# Designing a minibinder against a DUF1993 protein

The target was a DUF1993 domain-containing protein from Alphaproteobacteria.

Target sequence: MIENPNFDDVPISSIEHYLDQSGKLLEIVTQRPDAADLLAVQLAPDTFDTGFHLAVAIQFAARAVCIPGGATVPEIIEPYSITSLHALHREVLEALDNAPSIHWTSKVSHVAGNAHLTQTTADYVLRFAFPNMLFHLSQAYAGLRLSGLPIGKADFDGLHEY

Starting binder: GLLSEEEIERIVDEEIEELLERYEENGREDLKAVVEEKRDEVRERFIEALRRLNEQSGDPEELLEEFKRVAFRIILQIVYI

Co-folded model of the target and the binder:
């Protein structure tokens, strides 16, 4: 009997892909002499700056993969810096490598603001954690674009070519 | 650093109270409630952040300005993440 393709790996490899893309964006910023100014840009006065959006996006990759199995999530160090962002990225790569196997029907309990949520792992990953990763990565991308960095869709998704 | 551990705790406790007063004055009972529910986490994270700033700074005015920016980011993380 022919089994269905193993779709269980697709959400994890997608998270890993965008974690790699976040590292590439971070490296582009790192190469700039004005890196600290680029990280400090805010799209609105009451939101995270670009650098913190990037940190949160990187951390959400670990939240997605580690929390369902009860593994710890690397901490965002405040005050953050280019150095601490690179350290966070390496720690999250390692955390994903060491994460327990995903049991998609198991339950995750977590808090979002004042909401106390219990979701299946599939729902947690695909409705909450990965979309939040992409939200924050997109906000970081937008901040870099606002600053005039010559990046495009290919730098975000690693799939478009021009 | 410029600050003793006692001074760090005092500054952190004062900032938390200032935030709670500001939220009440601005009618943001939703934010006030979140900070009060998670007060121990907020306090711990503010203390750790100010400790790190204290290790790096030689200017007390710059230290406190940066702490207020960092404290704001911590609150936003707790409220919006």
């Amino acid at each position: 009997m022919i089994e269905n393709p193993n779709f269980d790996d697709v959400p994890i490899s997608s998270i890993e892909h965008y974690l790699d893309q976040s590292g590439k964006l971070l490296e582009i910023v790192t190469q700039r002499p004005d890196a600290a100014d680029l990280l400090a840009v805010q799209l609105a006065p009451d939101t995270f700056d670009t650098g913190f959006h990037l940190a949160v996006a990187i951390q959400f990759a670990a939240r997605a993969v580690c929390i369902p199995g009860g593994a710890t999530v690397p901490e965002i160090i405040e005050p953050y810096s280019i150095t601490s962002l690179h350290a966070l990225h390496r720690e999250v790569l390692e955390a994903l490598d060491n994460a327990p196997s995903i049991h998609w029907t198991s339950k995750v309990s977590h808090v979002a603001g004042n909401a106390h949520l219990t979701q299946t792992t599939a729902d947690y990953v695909l409705r909450f954690a990965f979309p939040n990763m992409l939200f924050h990565l997109s906000q970081a991308y937008a901040g870099l674009r606002l600053s005039g960095l010559p990046i495009g869709k290919a730098d975000f998704d690693g799939l478009h070519e021009y | 650093g410029l600050l003793s551990e006692e001074e760090i705790e005092r500054i952190v406790d004062e900032e938390i109270e200032e935030l709670l007063e500001r939220y009440e004055e601005n009618g943001r009972e939703d934010l006030k409630a979140v900070v009060e529910e998670k007060r121990d986490e907020v306090r711990e994270r503010f203390i750790e952040a100010l400790r790190r700033l204290n290790e790096q700074s030689g200017d007390p005015e710059e230290l406190l300005e940066e702490f207020k920016r960092v404290a704001f980011r911590i609150i936003l993380q707790i409220v919006y993440i």

All structures and outcomes here were predicted by computation, and none was measured.

## The binder's C-terminal end

In round 1, swapping the binder's Ile81 to Thr was predicted to benefit binding. This terminal residue had rested against the target's Phe48, Val56, Phe60 and Arg63. Threonine kept the three hydrophobic contacts and hydrogen-bonded to Arg63 through both side chain and backbone, so a small, partly polar residue apparently suited this mixed surface. The variant became the current lead.

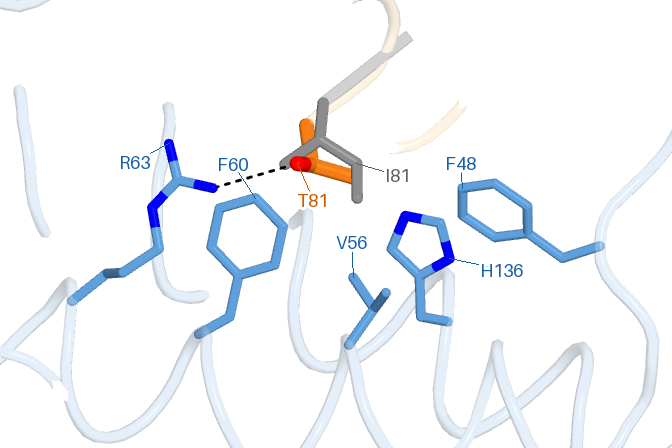
Ile81 to Thr near the target's Phe48, Val56, Phe60 and Arg63, with the old side chain gray, the new one orange and target residues blue. These views use one predicted model apiece and draw its polar contacts as dashes; some don't hold up in repeat predictions, and the text doesn't count them.

Round 2 combined Glu48 to Arg with Gln77 to Tyr, and the variant was expected to bind more tightly than the current lead. On helix 2, Arg48 formed a salt bridge with the target's Glu75, where glutamate had made no lasting contact. On helix 3, glutamine had packed only against the target's Phe52. Tyrosine also reached Val56, Gln59 and Ile76, and hydrogen-bonded to Gln59 and Arg63. Either swap could have driven the gain, and both were kept.

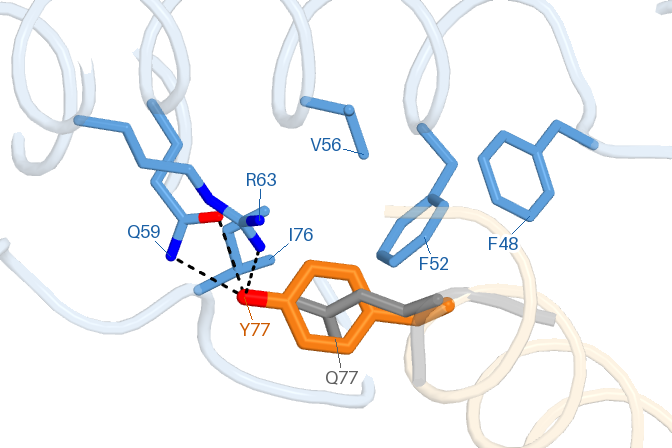
Gln77 to Tyr among the target's Phe52, Val56, Gln59, Arg63 and Ile76.

When round 3 applied Glu37 to Thr and Tyr77 to Thr, predicted binding fell steeply. Position 37 only brushed the target before and after. Thr77 lost tyrosine's hydrogen bonds and merely grazed the target's Phe48 and Phe52, making its short reach the likelier cause.

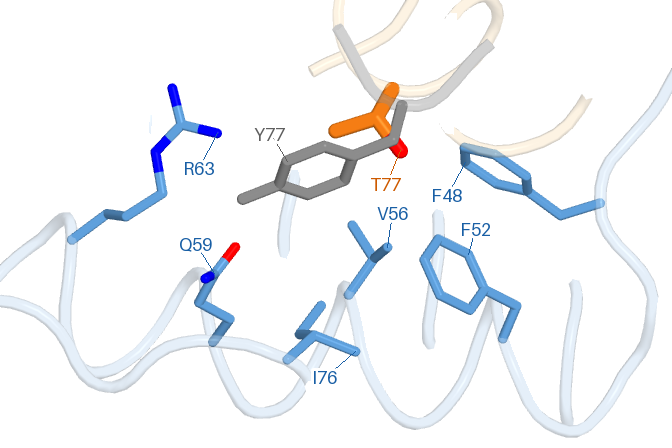
Tyr77 to Thr beside the target's Phe48, Phe52, Val56, Gln59 and Arg63.

With Arg73 to Pro and Leu76 to Ile in round 4, the binder was predicted to bind far worse. Arg73 had formed salt bridges with the target's Asp49 and Glu78. Proline lost both and may also have distorted helix 3. Ile76 kept the target's Phe48 but lost Thr47.

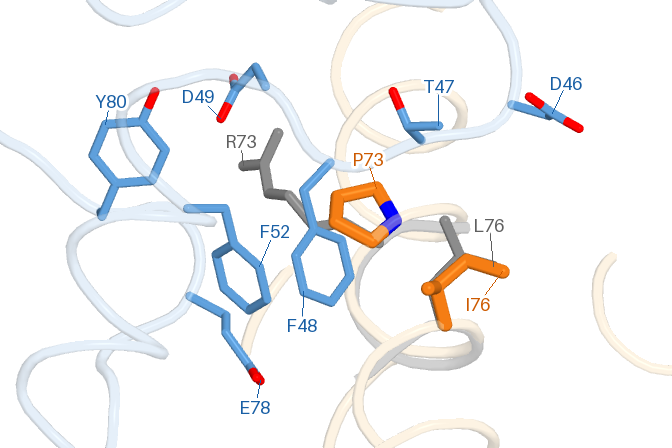
Arg73 to Pro and Leu76 to Ile near the target's Thr47, Phe48, Asp49 and Glu78.

## Helix 2 and its neighbors on helix 3

In round 5, Glu37 to His was computed to be neutral for binding. Glutamate had only skimmed the target's Asn114 and His116, and histidine made no persistent contact, so there was probably little to lose.

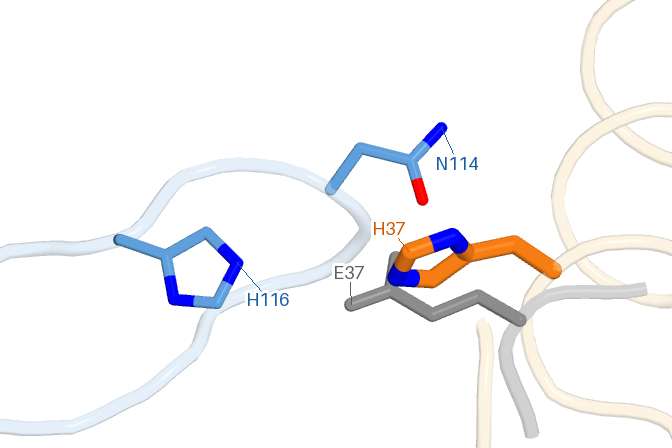
Glu37 to His near the target's Asn114 and His116.

Taken alone, the Leu53 to Phe variant of round 6 was expected to bind less tightly than the current lead. Both side chains lay against the target's Pro79, but the binder's Ala49 lost contact with the target's Glu78, and its Thr81 with the target's Phe48. The larger ring may have nudged the binder out of position.

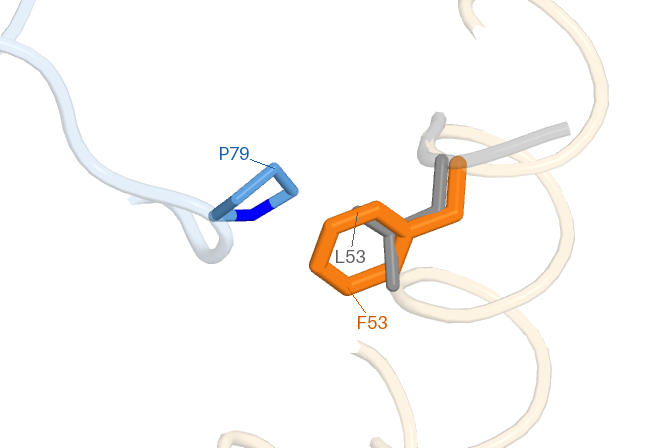
Leu53 to Phe beside the target's Pro79.

When round 7 applied Val34 to Ala and Tyr77 to Arg, predicted binding dropped sharply. No reliable bound arrangement emerged, so the new contacts were unknown. Val34 had only grazed the target's Asn114. Losing the aromatic ring at 77 and putting a positive charge near the target's Arg63 seemed the more plausible cause.

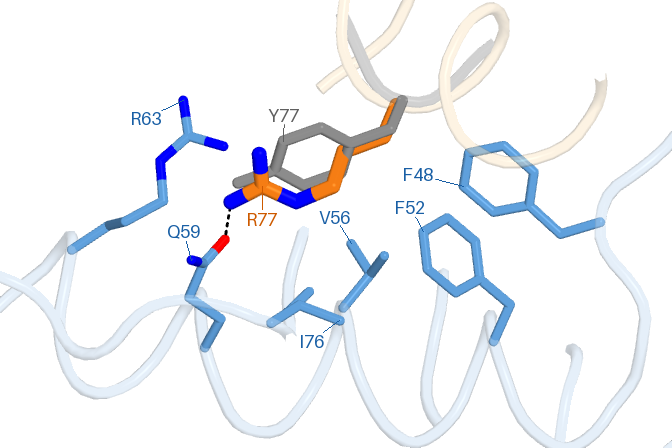
Tyr77 to Arg with the target's Phe52, Val56, Gln59 and Arg63.

With Arg45 to Met and Val79 to Phe in round 8, the binder was predicted to bind about equally well. Met45 gave up a faint contact with the target's Glu75. Position 79 went from brushing the target's Gly113 to sharing a backbone hydrogen bond with it, while the binder's Thr81 lost the target's Phe48. These small changes may have cancelled, and neither swap was kept.

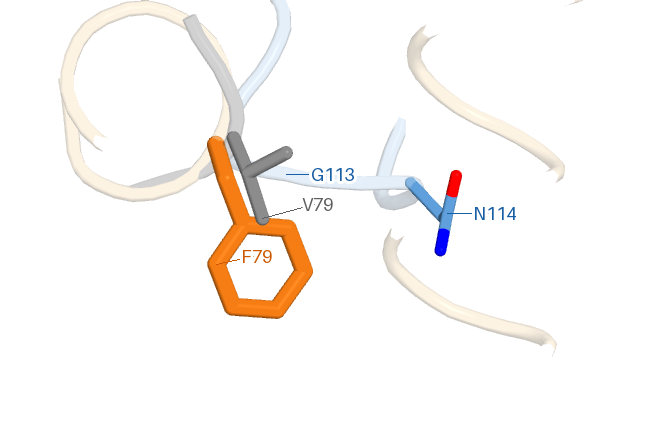
Val79 to Phe near the target's Gly113 and Asn114.

In round 9, Glu37 to Gln was predicted to be neutral. Glutamine still skimmed the target's Asn114, though no longer His116. As with histidine, removing the charge at this peripheral position seemed to matter little.

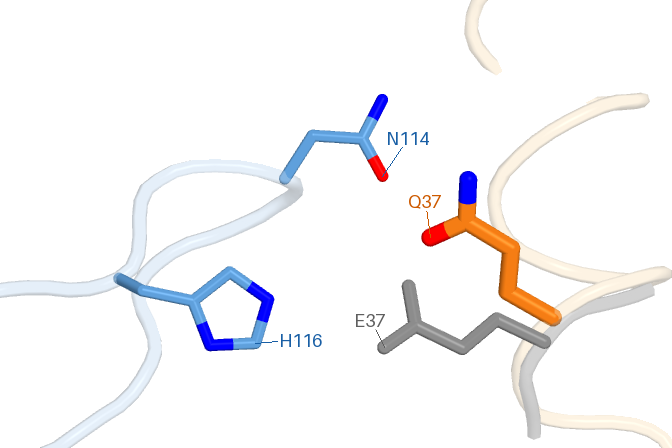
Glu37 to Gln near the target's Asn114 and His116.

## The contacts with the target's loops

The round 10 variant, Val70 to Lys with Leu76 to His, was expected to bind far less tightly than the current lead. Val70 had packed against the target's Glu78 and Pro79, and Leu76 against its Thr47 and Phe48. The new complex could not be modelled with confidence. Polar side chains may have spoiled either hydrophobic contact, or both.

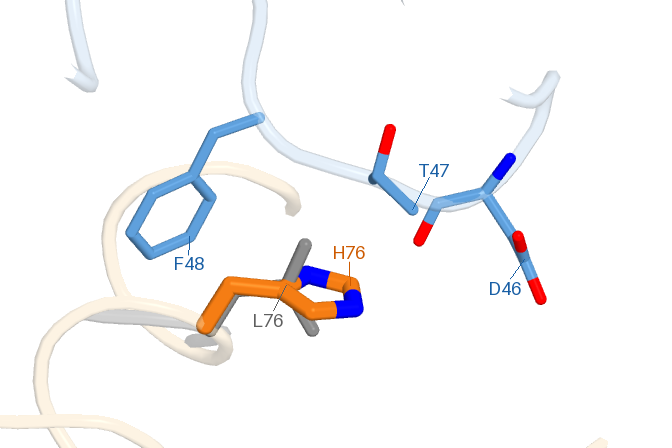
Leu76 to His beside the target's Asp46, Thr47 and Phe48.

When round 11 applied Ala33 to Gln and Ile74 to Leu, predicted binding stayed flat. Gln33 gained only a glancing contact with the target's Asn114. Leucine, similar in size and character to isoleucine, took over its packing against the target's Glu78.

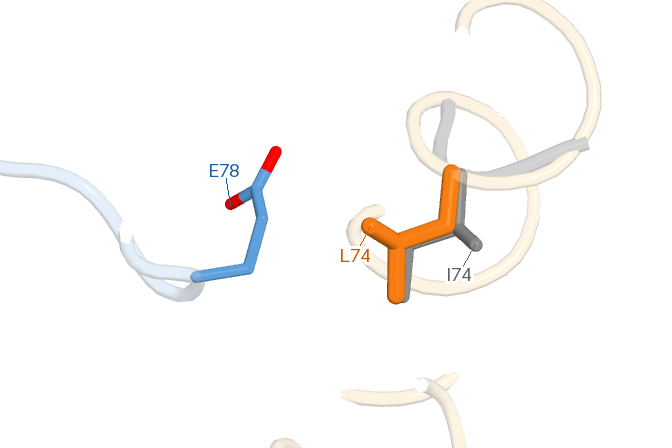
Ile74 to Leu beside the target's Glu78.

With Leu53 to Gly and Phe72 to Trp in round 12, the binder was predicted to bind about as well as before. Glycine nearly lost the target's Pro79, which the binder's Glu66 now contacted, perhaps compensating. Tryptophan lay against the target's Asp46, as phenylalanine had. Position 53 seemed to tolerate shrinking better than growing, at least in this pairing.

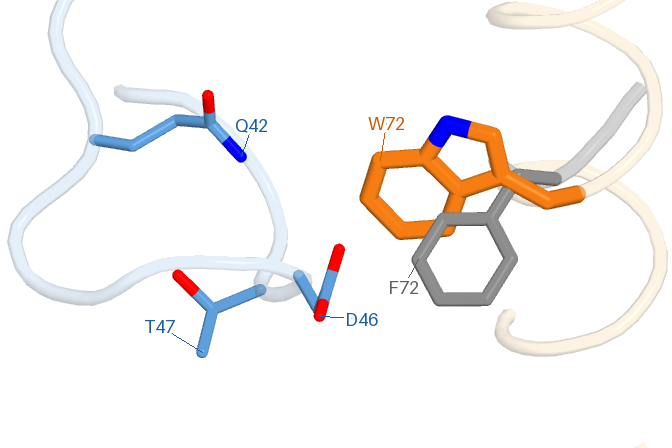
Phe72 to Trp near the target's Gln42, Asp46 and Thr47.

In round 13, Arg52 to Val with Gln56 to Ile was computed to be neutral. Valine kept the target's Pro79 but lost Ile77 and a hydrogen bond to the Glu78 backbone. Position 56 still only grazed the target's Pro79. Either the lost contacts counted for little, or a new hydrogen bond from the binder's Glu37 to the target's His116 offset them.

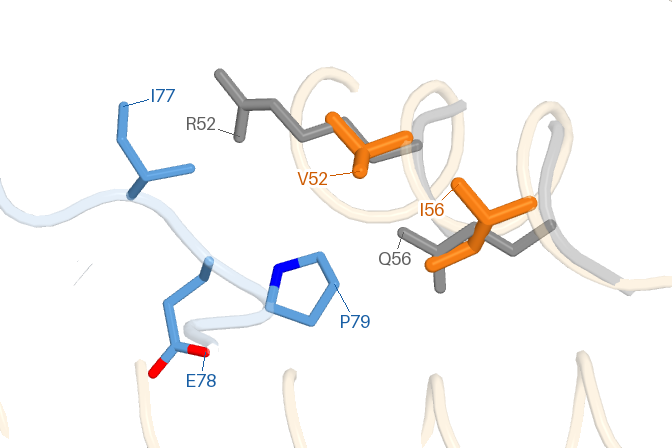
Arg52 to Val and Gln56 to Ile along the target's Ile77, Glu78 and Pro79.

The round 14 variant, Arg73 to His with Leu76 to Met, was expected to bind about as tightly as the current lead. Histidine replaced the salt bridges with hydrogen bonds to the target's Glu78 and the backbone of its Asp49, while the binder's Arg69 picked up a salt bridge to that aspartate. Met76 kept the target's Phe48. The acidic residues thus still had partners, which may explain the tolerance.

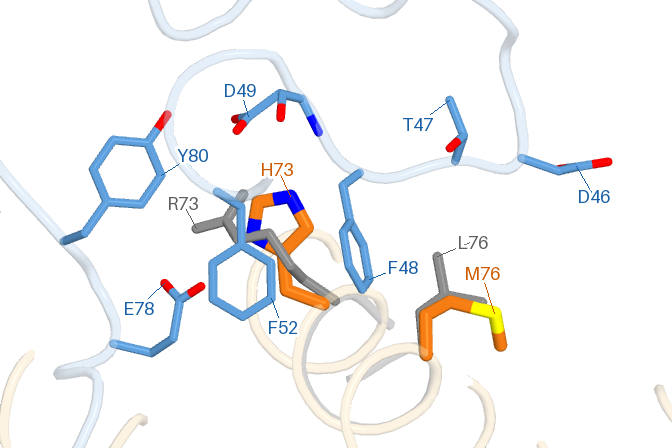
Arg73 to His and Leu76 to Met near the target's Phe48, Asp49, Phe52 and Glu78.

When round 15 applied Val70 to Ile and Arg73 to Glu, predicted binding went down. Ile70 held the target's Pro79 but lost Glu78. Glu73 gave up both salt bridges and put a negative charge beside the target's Asp49. Repulsion probably contributed, perhaps softened by a new salt bridge from the binder's Arg45 to the target's Glu78.

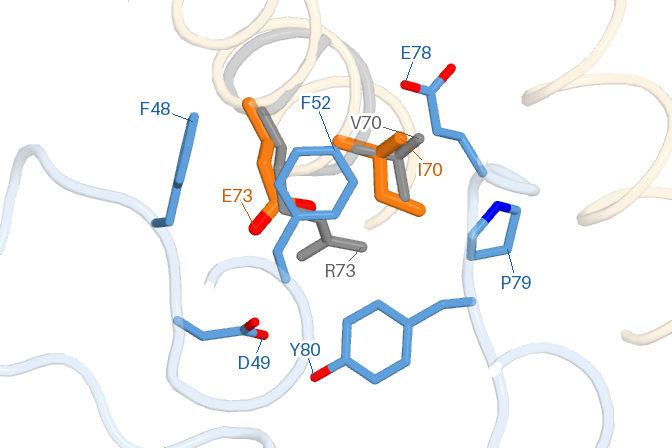
Arg73 to Glu and Val70 to Ile near the target's Asp49, Glu78 and Pro79.

## The edges of the interface

With Arg52 to Lys and Thr81 to Trp in round 16, the binder was predicted to bind far worse. Lysine kept arginine's packing but lost its hydrogen bond to the target's Glu78 backbone, a loss tolerated in round 13. Tryptophan only brushed the target's Phe60 and Arg63, and neither it nor the binder's Tyr77 now hydrogen-bonded to that arginine. It was probably too bulky for threonine's place.

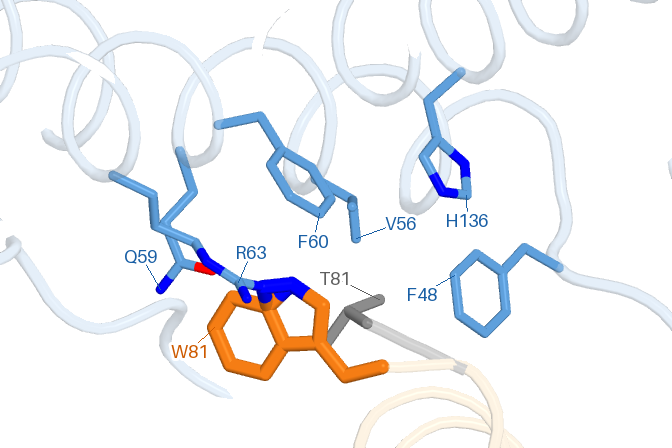
Thr81 to Trp near the target's Phe48, Val56, Phe60 and Arg63.

In round 17, Glu17 to Asp on helix 1 with Phe46 to Met on helix 2 was predicted to be beneficial, and both were kept. Neither position made lasting contact with the target before or after, so direct contacts did not explain the gain. The binder's Asp30 backbone and Val34 newly engaged the target's Asn114, possibly through a small shift of the helices.

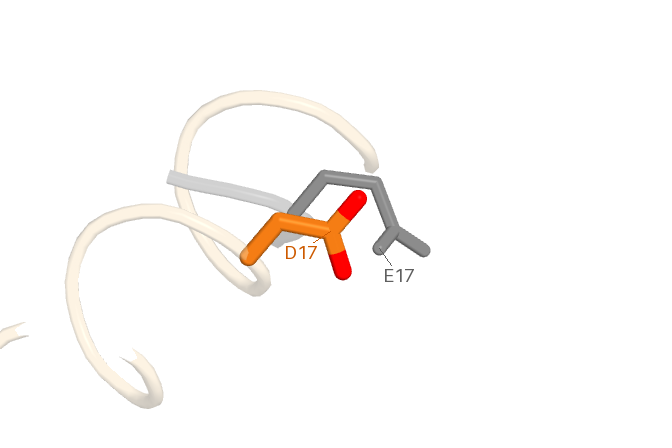
Glu17 to Asp, with no target residue close enough to be drawn.

## What the target wanted from a binder

The best design carried Glu17 to Asp, Phe46 to Met, Glu48 to Arg, Gln77 to Tyr and Ile81 to Thr. Its interface was modelled with confidence, and it was predicted to bind far better than the starting binder.

Final binder: GLLSEEEIERIVDEEIDELLERYEENGREDLKAVVEEKRDEVRERMIRALRRLNEQSGDPEELLEEFKRVAFRIILYIVYT

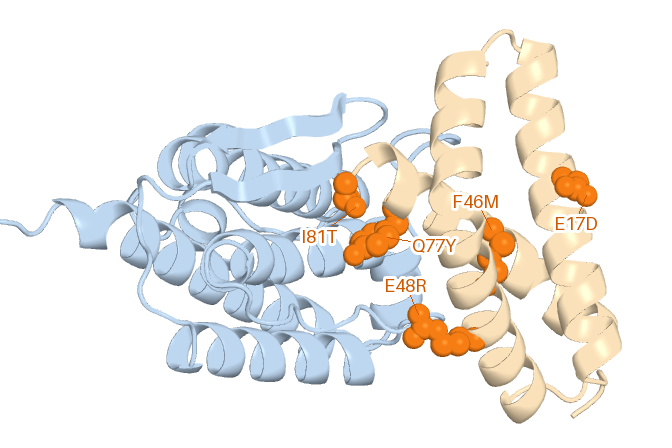
The whole final complex, with the target pale blue, the binder pale orange and side chains that differ from the start as orange spheres.

The predictions favored an interface carried by helix 3 and the terminal residue. The target's patch of Phe48, Phe52, Val56, Phe60 and Arg63 was best met by tyrosine at binder position 77 and small, hydrogen-bonding threonine at 81. The target's Asp49 and Glu78 suited arginine or a hydrogen-bonding histidine at binder position 73, and its Glu75 paired with the binder's Arg48. Hydrophobic side chains at binder positions 70 and 76 were favored, while 37 accepted several polar residues.

The predictions argued against phenylalanine at binder position 53. They also disfavored proline or glutamate at 73, threonine or arginine at 77, tryptophan at 81, and lysine at 70 with histidine at 76, although each of these was seen only within a pair of swaps.